# Designing a minibinder for a Bacteroidia ATPase

The target is an ATPase from Bacteroidia, possibly a single domain of it.

Target sequence: MSLKEFKTRIKIKADIEDVFAAFTNPFTIELWSGYPAVMPSTPGEEFSLWEDDIVGKLLELEANSTIVQEWYFGEQSQASIATLKFFPQGATVQIDLIHTNIPEEAFEDVTEGWTRYYLGAIKEFLEVE

Starting binder sequence: MSALEISPDDDDEIILMMIRAYLRMLDRLEANGADPEEIEELKAKLRELYREYREARAARRRR

Folding the sequences together gives this model.
């Protein structure tokens, strides 16, 4: 059955170092997500978010610039790849997400999760209301 | 006096600035091999500070 792709862009009014740490620092992730996190800084090591609801492997980490992850959806012939790119623009940071090879049956949950509980939660954590 | 007390009257900008400053301090302490008890104390303060902030924010949104 088909694999789907999700692309989105958000902007967060915060310093690049604070924005990037919200994706990479395990304790910072615990604060905004409400759950303990395993998020390594070494490519090849595995991550786990929301008590194993999202698990995978870190593929690339470039400080303040790029995060590439493989997300595990069980048996798949093609790896599901989430790529985050960070572009500082003065007082804001633009974040581009491309997530490829998402199983069709998970697509709505993954896209809502990214928008509301991941990217949206980080934006709420970092921005003044 | 505790820097971690949050009231409905506190400025959101100040509170989030405090959270970010404490997170940077935590990073420095961990990088420098600080006492684990000091690290855990700072983490406990941060958990409480962000929880209280979210609760106050949620209370305002229900209005």

All structures and outcomes here come from a predictive model rather than from measurement, so real binding may differ.

## The surface around target F27 and F125

What happens when the starting binder receives R20H in helix 1 and L46V in helix 2?

Computed binding rises sharply, and this candidate becomes the running best. Binder R20 formed a salt bridge with target D18 and a hydrogen bond to the L126 backbone. H20 instead lies against target F125 and L126 and hydrogen-bonds to the F125 backbone, while V46 keeps the old contact with target F27. Binder M17 now reaches target V128, and binder Y50 bonds to the target L31 backbone, although binder R57 and R61 lose some polar contacts. The compact histidine ring may fit better, but either edit could be responsible.

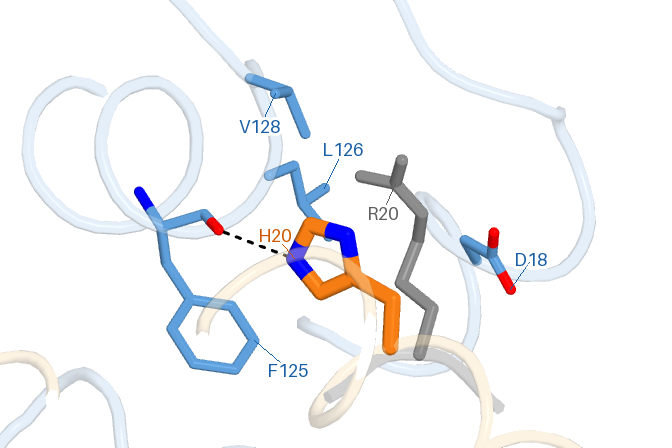
R20H near target D18, F125, L126 and V128, with the old side chain gray, the new one orange and target residues blue. Throughout, dashed lines are the polar contacts of just the one model drawn; a bond that most other predictions lack is treated as absent in the text.

How does the running best respond to L23S, K43I and R47M?

Predicted affinity is much lower, and the model cannot place the binder reliably. All three original residues touched target F27. L23 also met target L31 and F125, and R47 paired with target E30. A small polar serine probably leaves this hydrophobic patch poorly covered, and methionine cannot form a salt bridge.

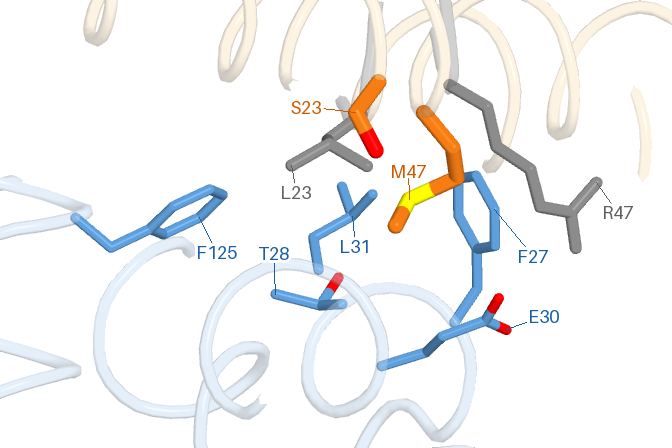
L23S and R47M laid onto the earlier pose, near target F27, E30, L31 and F125.

What do M17R, H20K and L26A, all in helix 1, do to the running best?

Computed binding goes down. R17 lets go of target V128, and the short A26 no longer reaches target F27. K20 contacts target D18 and L126, bonding to the L126 backbone as arginine did, but gives up F125. Binder Y50 also loses its hydrogen bond. New polar contacts elsewhere apparently do not make up for these losses.

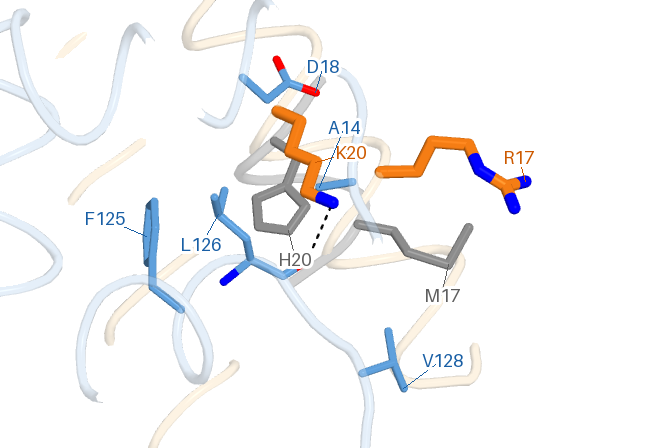
H20K and M17R near target D18, F125, L126 and V128.

What if M17R is paired with Y50R in helix 2?

Predicted affinity falls steeply, with no dependable binding arrangement. Binder M17 touched target V128, while Y50 rested against target L31 and F125 and bonded to the L31 backbone. Trading that ring for a flexible, charged side chain on a hydrophobic patch is a plausible cause, though the edits are not separated here.

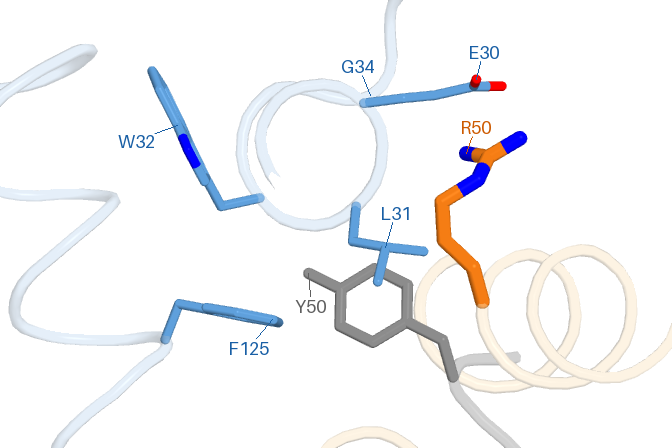
Y50R near target E30, L31, W32 and F125.

How do the helix 2 edits K43Y, Y50I and R61E fare?

Computed binding drops a long way, and the binder's position becomes uncertain. Tyrosine puts a rigid ring where lysine lay along target F27, and isoleucine lacks the hydroxyl of Y50. Glutamate reverses a charge that paired with target E124. Any of these could contribute.

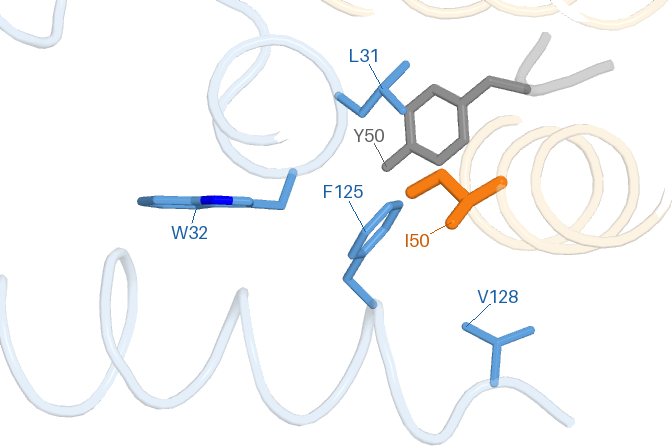
Y50I near target L31, W32, F125 and V128.

What follows from H20F, L23W and E30S in the binder's helix 1?

Predicted affinity is far lower, and the binder sits differently. F20 contacts target F27 rather than F125 and L126. W23 keeps target L31 and hydrogen-bonds to target E30, but leaves F27 and F125. Binder E30 only grazed target N25, and S30 has no lasting contact. The larger rings may not fit the original arrangement.

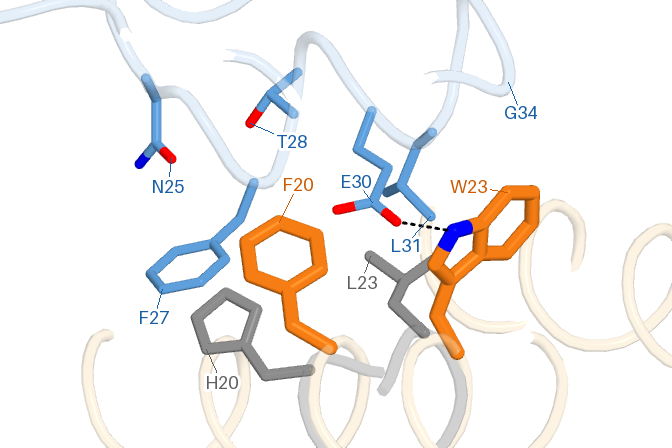
L23W and H20F near target F27, E30 and L31, with the old binder laid onto the new pose.

## Helix 2 and the target's acidic residues

What is the effect of L23N, R57Y and R61E?

The result is a large fall in computed binding. Asparagine is close to leucine in size, yet N23 only brushes target F27, L31 and F125, suggesting that this spot needs hydrophobic character. The salt bridges to target E124 also disappear: Y57 offers a hydrogen bond instead, and E61 makes no sustained contact.

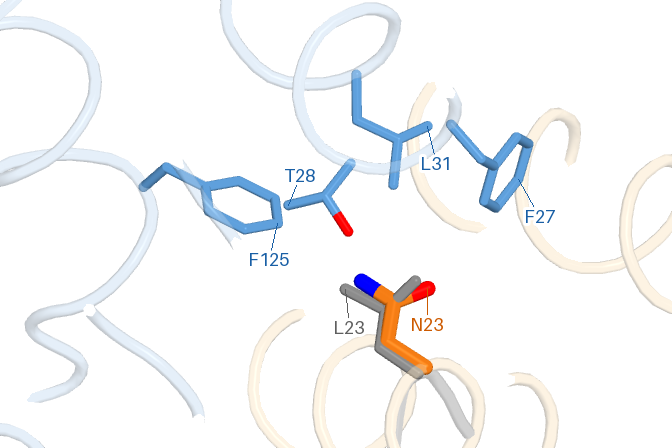
L23N near target F27, T28, L31 and F125.

Where do M17L and K43W leave the design?

Predicted affinity is much lower, and no trustworthy complex emerges. Leucine retains the hydrophobic character of binder M17 beside target V128. Tryptophan is the bigger change and may crowd target F27, which the slender lysine chain lay against, but this remains an inference.

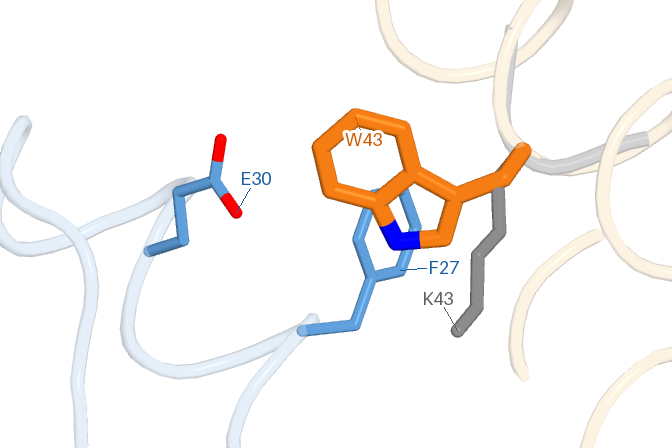
K43W laid onto the earlier pose, near target F27 and E30.

How do Y50L and R61Y compare with the running best?

Computed binding is essentially unchanged, and the running best stays. L50 still contacts target L31 but loses F125 and the backbone hydrogen bond. Y61 gives up the salt bridge to target E124, while binder V46 gains a contact with target L31. Neither lost polar interaction seems essential, perhaps because L31 remains covered by hydrophobic side chains.

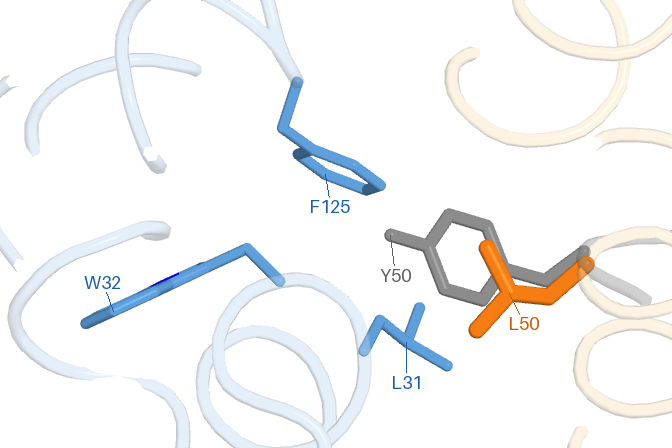
Y50L near target L31, W32 and F125.

What comes of D27E in helix 1 with V46A and R47P in helix 2?

Computed binding goes down sharply. Binder D27 hydrogen-bonded to target N25, which the longer E27 merely skims. A46 touches target F27 and L31, but P47 contacts only L31, losing F27 and the salt bridge to target E30. Proline may also distort the helix, which would fit the loss of binder Y50's hydrogen bond.

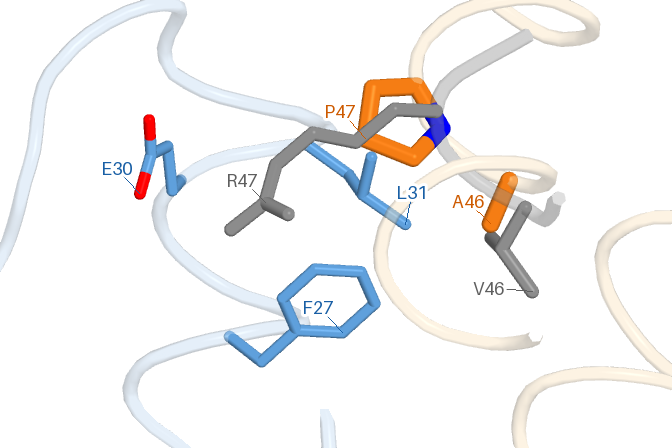
R47P and V46A near target F27, E30 and L31.

What happens with R47F, R60M and R61Q?

Predicted affinity ends up far lower. F47 lies against target F27, E30 and L31, but cannot pair with E30 as arginine did. M60 and Q61 lose salt bridges to target E129 and E124 and form nothing lasting in their place. Removing so much positive charge opposite acidic residues probably outweighs the added hydrophobic contact.

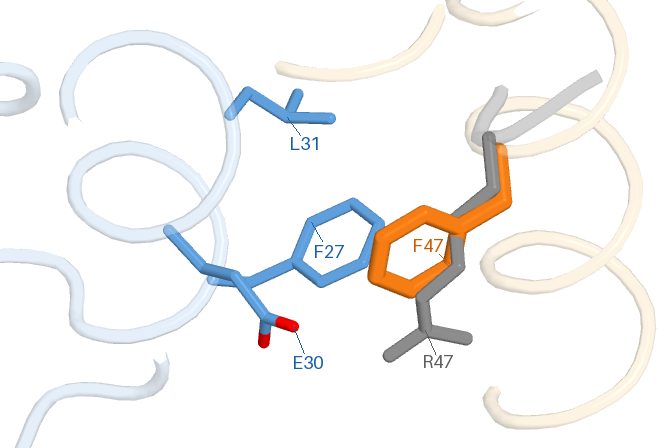
R47F near target F27, E30 and L31.

How does the binder handle I19K, L26A and R47H?

Computed binding suffers a large drop, and the model finds no convincing placement. Lysine brings a charge to where binder I19 met target F125, and alanine shortens a side chain that reached target F27. Histidine, shorter than arginine and mostly neutral, is unlikely to preserve the pairing with target E30.

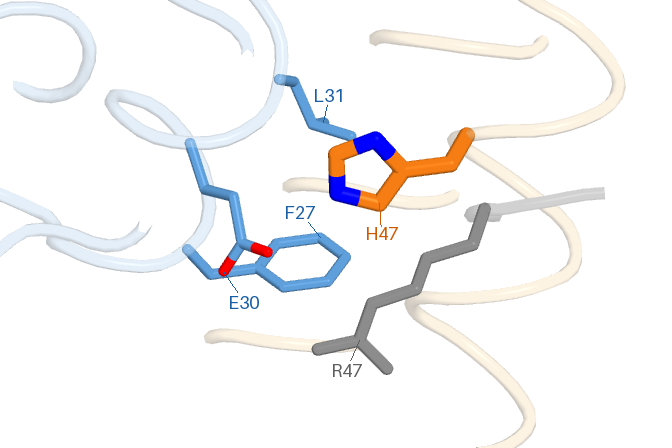
R47H near target F27, E30 and L31.

## Helix 1 and the target's C-terminal loop

What do L16R, I19L and R57K bring about?

Predicted affinity is much lower. L19 keeps its contact with target F125, and K57 keeps the salt bridge to target E124. R16, however, trades leucine's contacts with target F125 and V128 for a hydrogen bond to the E127 backbone. Binder M17 loses target V128, and binder Y50 loses its hydrogen bond. The lost hydrophobic cover at position 16 is the likeliest explanation, though it is not isolated.

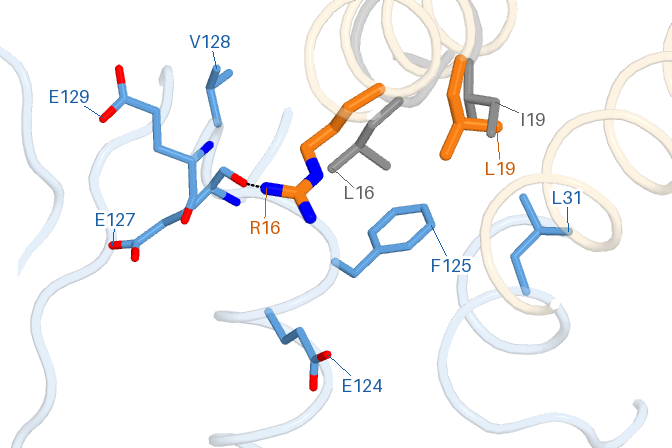
L16R and I19L near target F125, E127 and V128.

How do E13R, M17R and D27I play out?

Computed binding goes up, and this candidate becomes the running best, with all three edits carried forward. R13 and R17 both lie against target V128, and position 13 no longer presses an acidic side chain against target E129. I27 replaces the hydrogen bond to target N25 with a close nonpolar contact.

A more positive binder may suit this acidic loop, although no new salt bridge appears. M17R also featured in candidates that fared worse, so its own contribution is unclear.

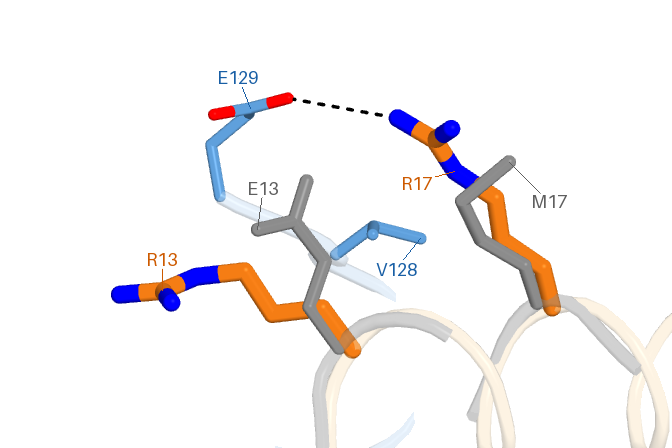
E13R and M17R near target V128 and E129.

## Helix 2 against target F27 and L31

What do Y50R and R57K do to this running best?

Predicted affinity drops heavily, and the binding arrangement is no longer clear. Lysine preserves the charge that paired with target E124, whereas arginine removes the ring that covered target L31 and F125. Position 50 is the stronger suspect, though both edits have appeared in earlier setbacks.

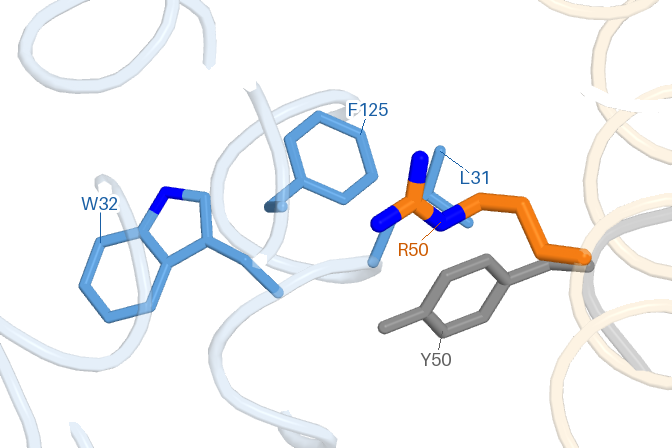
Y50R laid onto the earlier pose, near target L31, W32 and F125.

What results from K43F, V46W and R61N?

Computed binding is far lower, with no reliable placement on the target. Binder K43 and V46 both touched target F27, and bulky rings at these positions may leave it too little room. N61 cannot form the salt bridge to target E124, but losing that was tolerated in the candidate with R61Y.

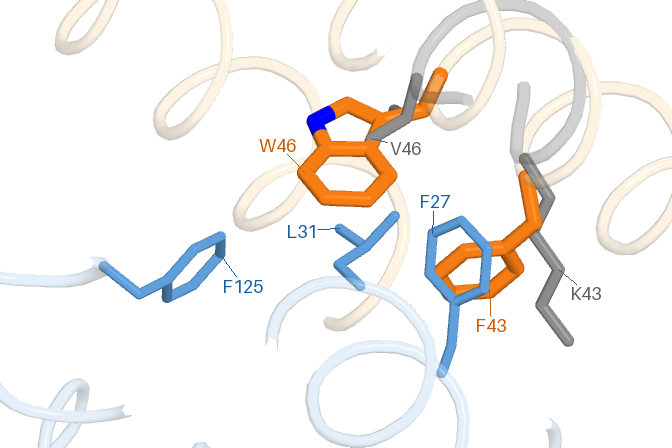
V46W and K43F laid onto the earlier pose, near target F27, L31 and F125.

How does M18L in helix 1 fare together with Y50R?

Predicted affinity falls by a wide margin, and the model cannot settle on a complex. Binder M18 had no persistent contact with the target, while Y50 met target L31 and F125. Y50R has accompanied a large drop with each of its partner edits, which suggests that this patch disfavors a charged side chain.

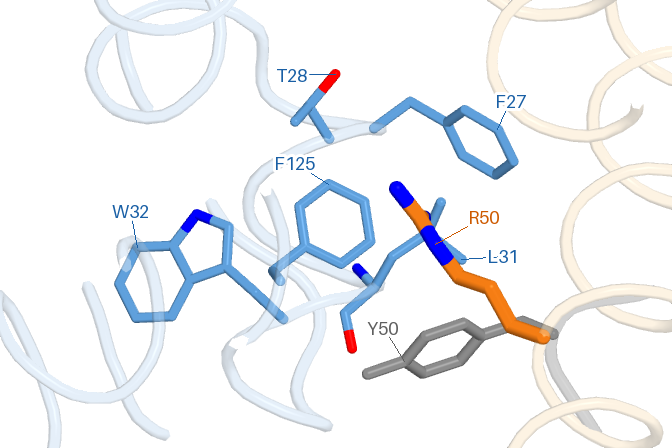
Y50R laid onto the earlier pose, near target F27, L31, W32 and F125.

## What this target wants from a binder

The overall best design carries E13R, M17R, R20H, D27I and L46V. Its predicted affinity is far higher than that of the starting binder, and the model is confident about its interface.

Final binder sequence: MSALEISPDDDDRIILRMIHAYLRMLIRLEANGADPEEIEELKAKVRELYREYREARAARRRR

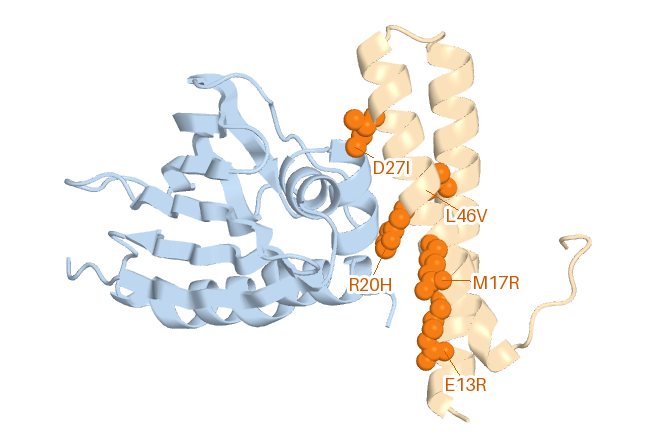
The whole final complex, with the target pale blue, the binder pale orange and side chains that differ from the start as orange spheres.

The predictions favor hydrophobic cover of target F27, L31, F125 and V128. Binder L23 spans the first three, supported by L16, I19, L26 and V46. Position 50 suits tyrosine and appears to tolerate leucine, though the candidate with isoleucine fared poorly. At position 20, the best designs have histidine, which both touches target F125 and bonds to its backbone.

Around this patch, the predictions favor positive side chains: binder R24 opposite target D18, R47 opposite E30, and R57 opposite E124, with R61 apparently more dispensable. Binder K43 lies along target F27, R13 and R17 along target V128, and I27 against target N25.

The predictions argue against polar or charged residues at binder positions 16, 19 and 23, arginine at 50, bulky rings at 20, 23, 43 and 46, and replacing R47. Because every candidate combines edits, these preferences are inferred from patterns rather than established one position at a time.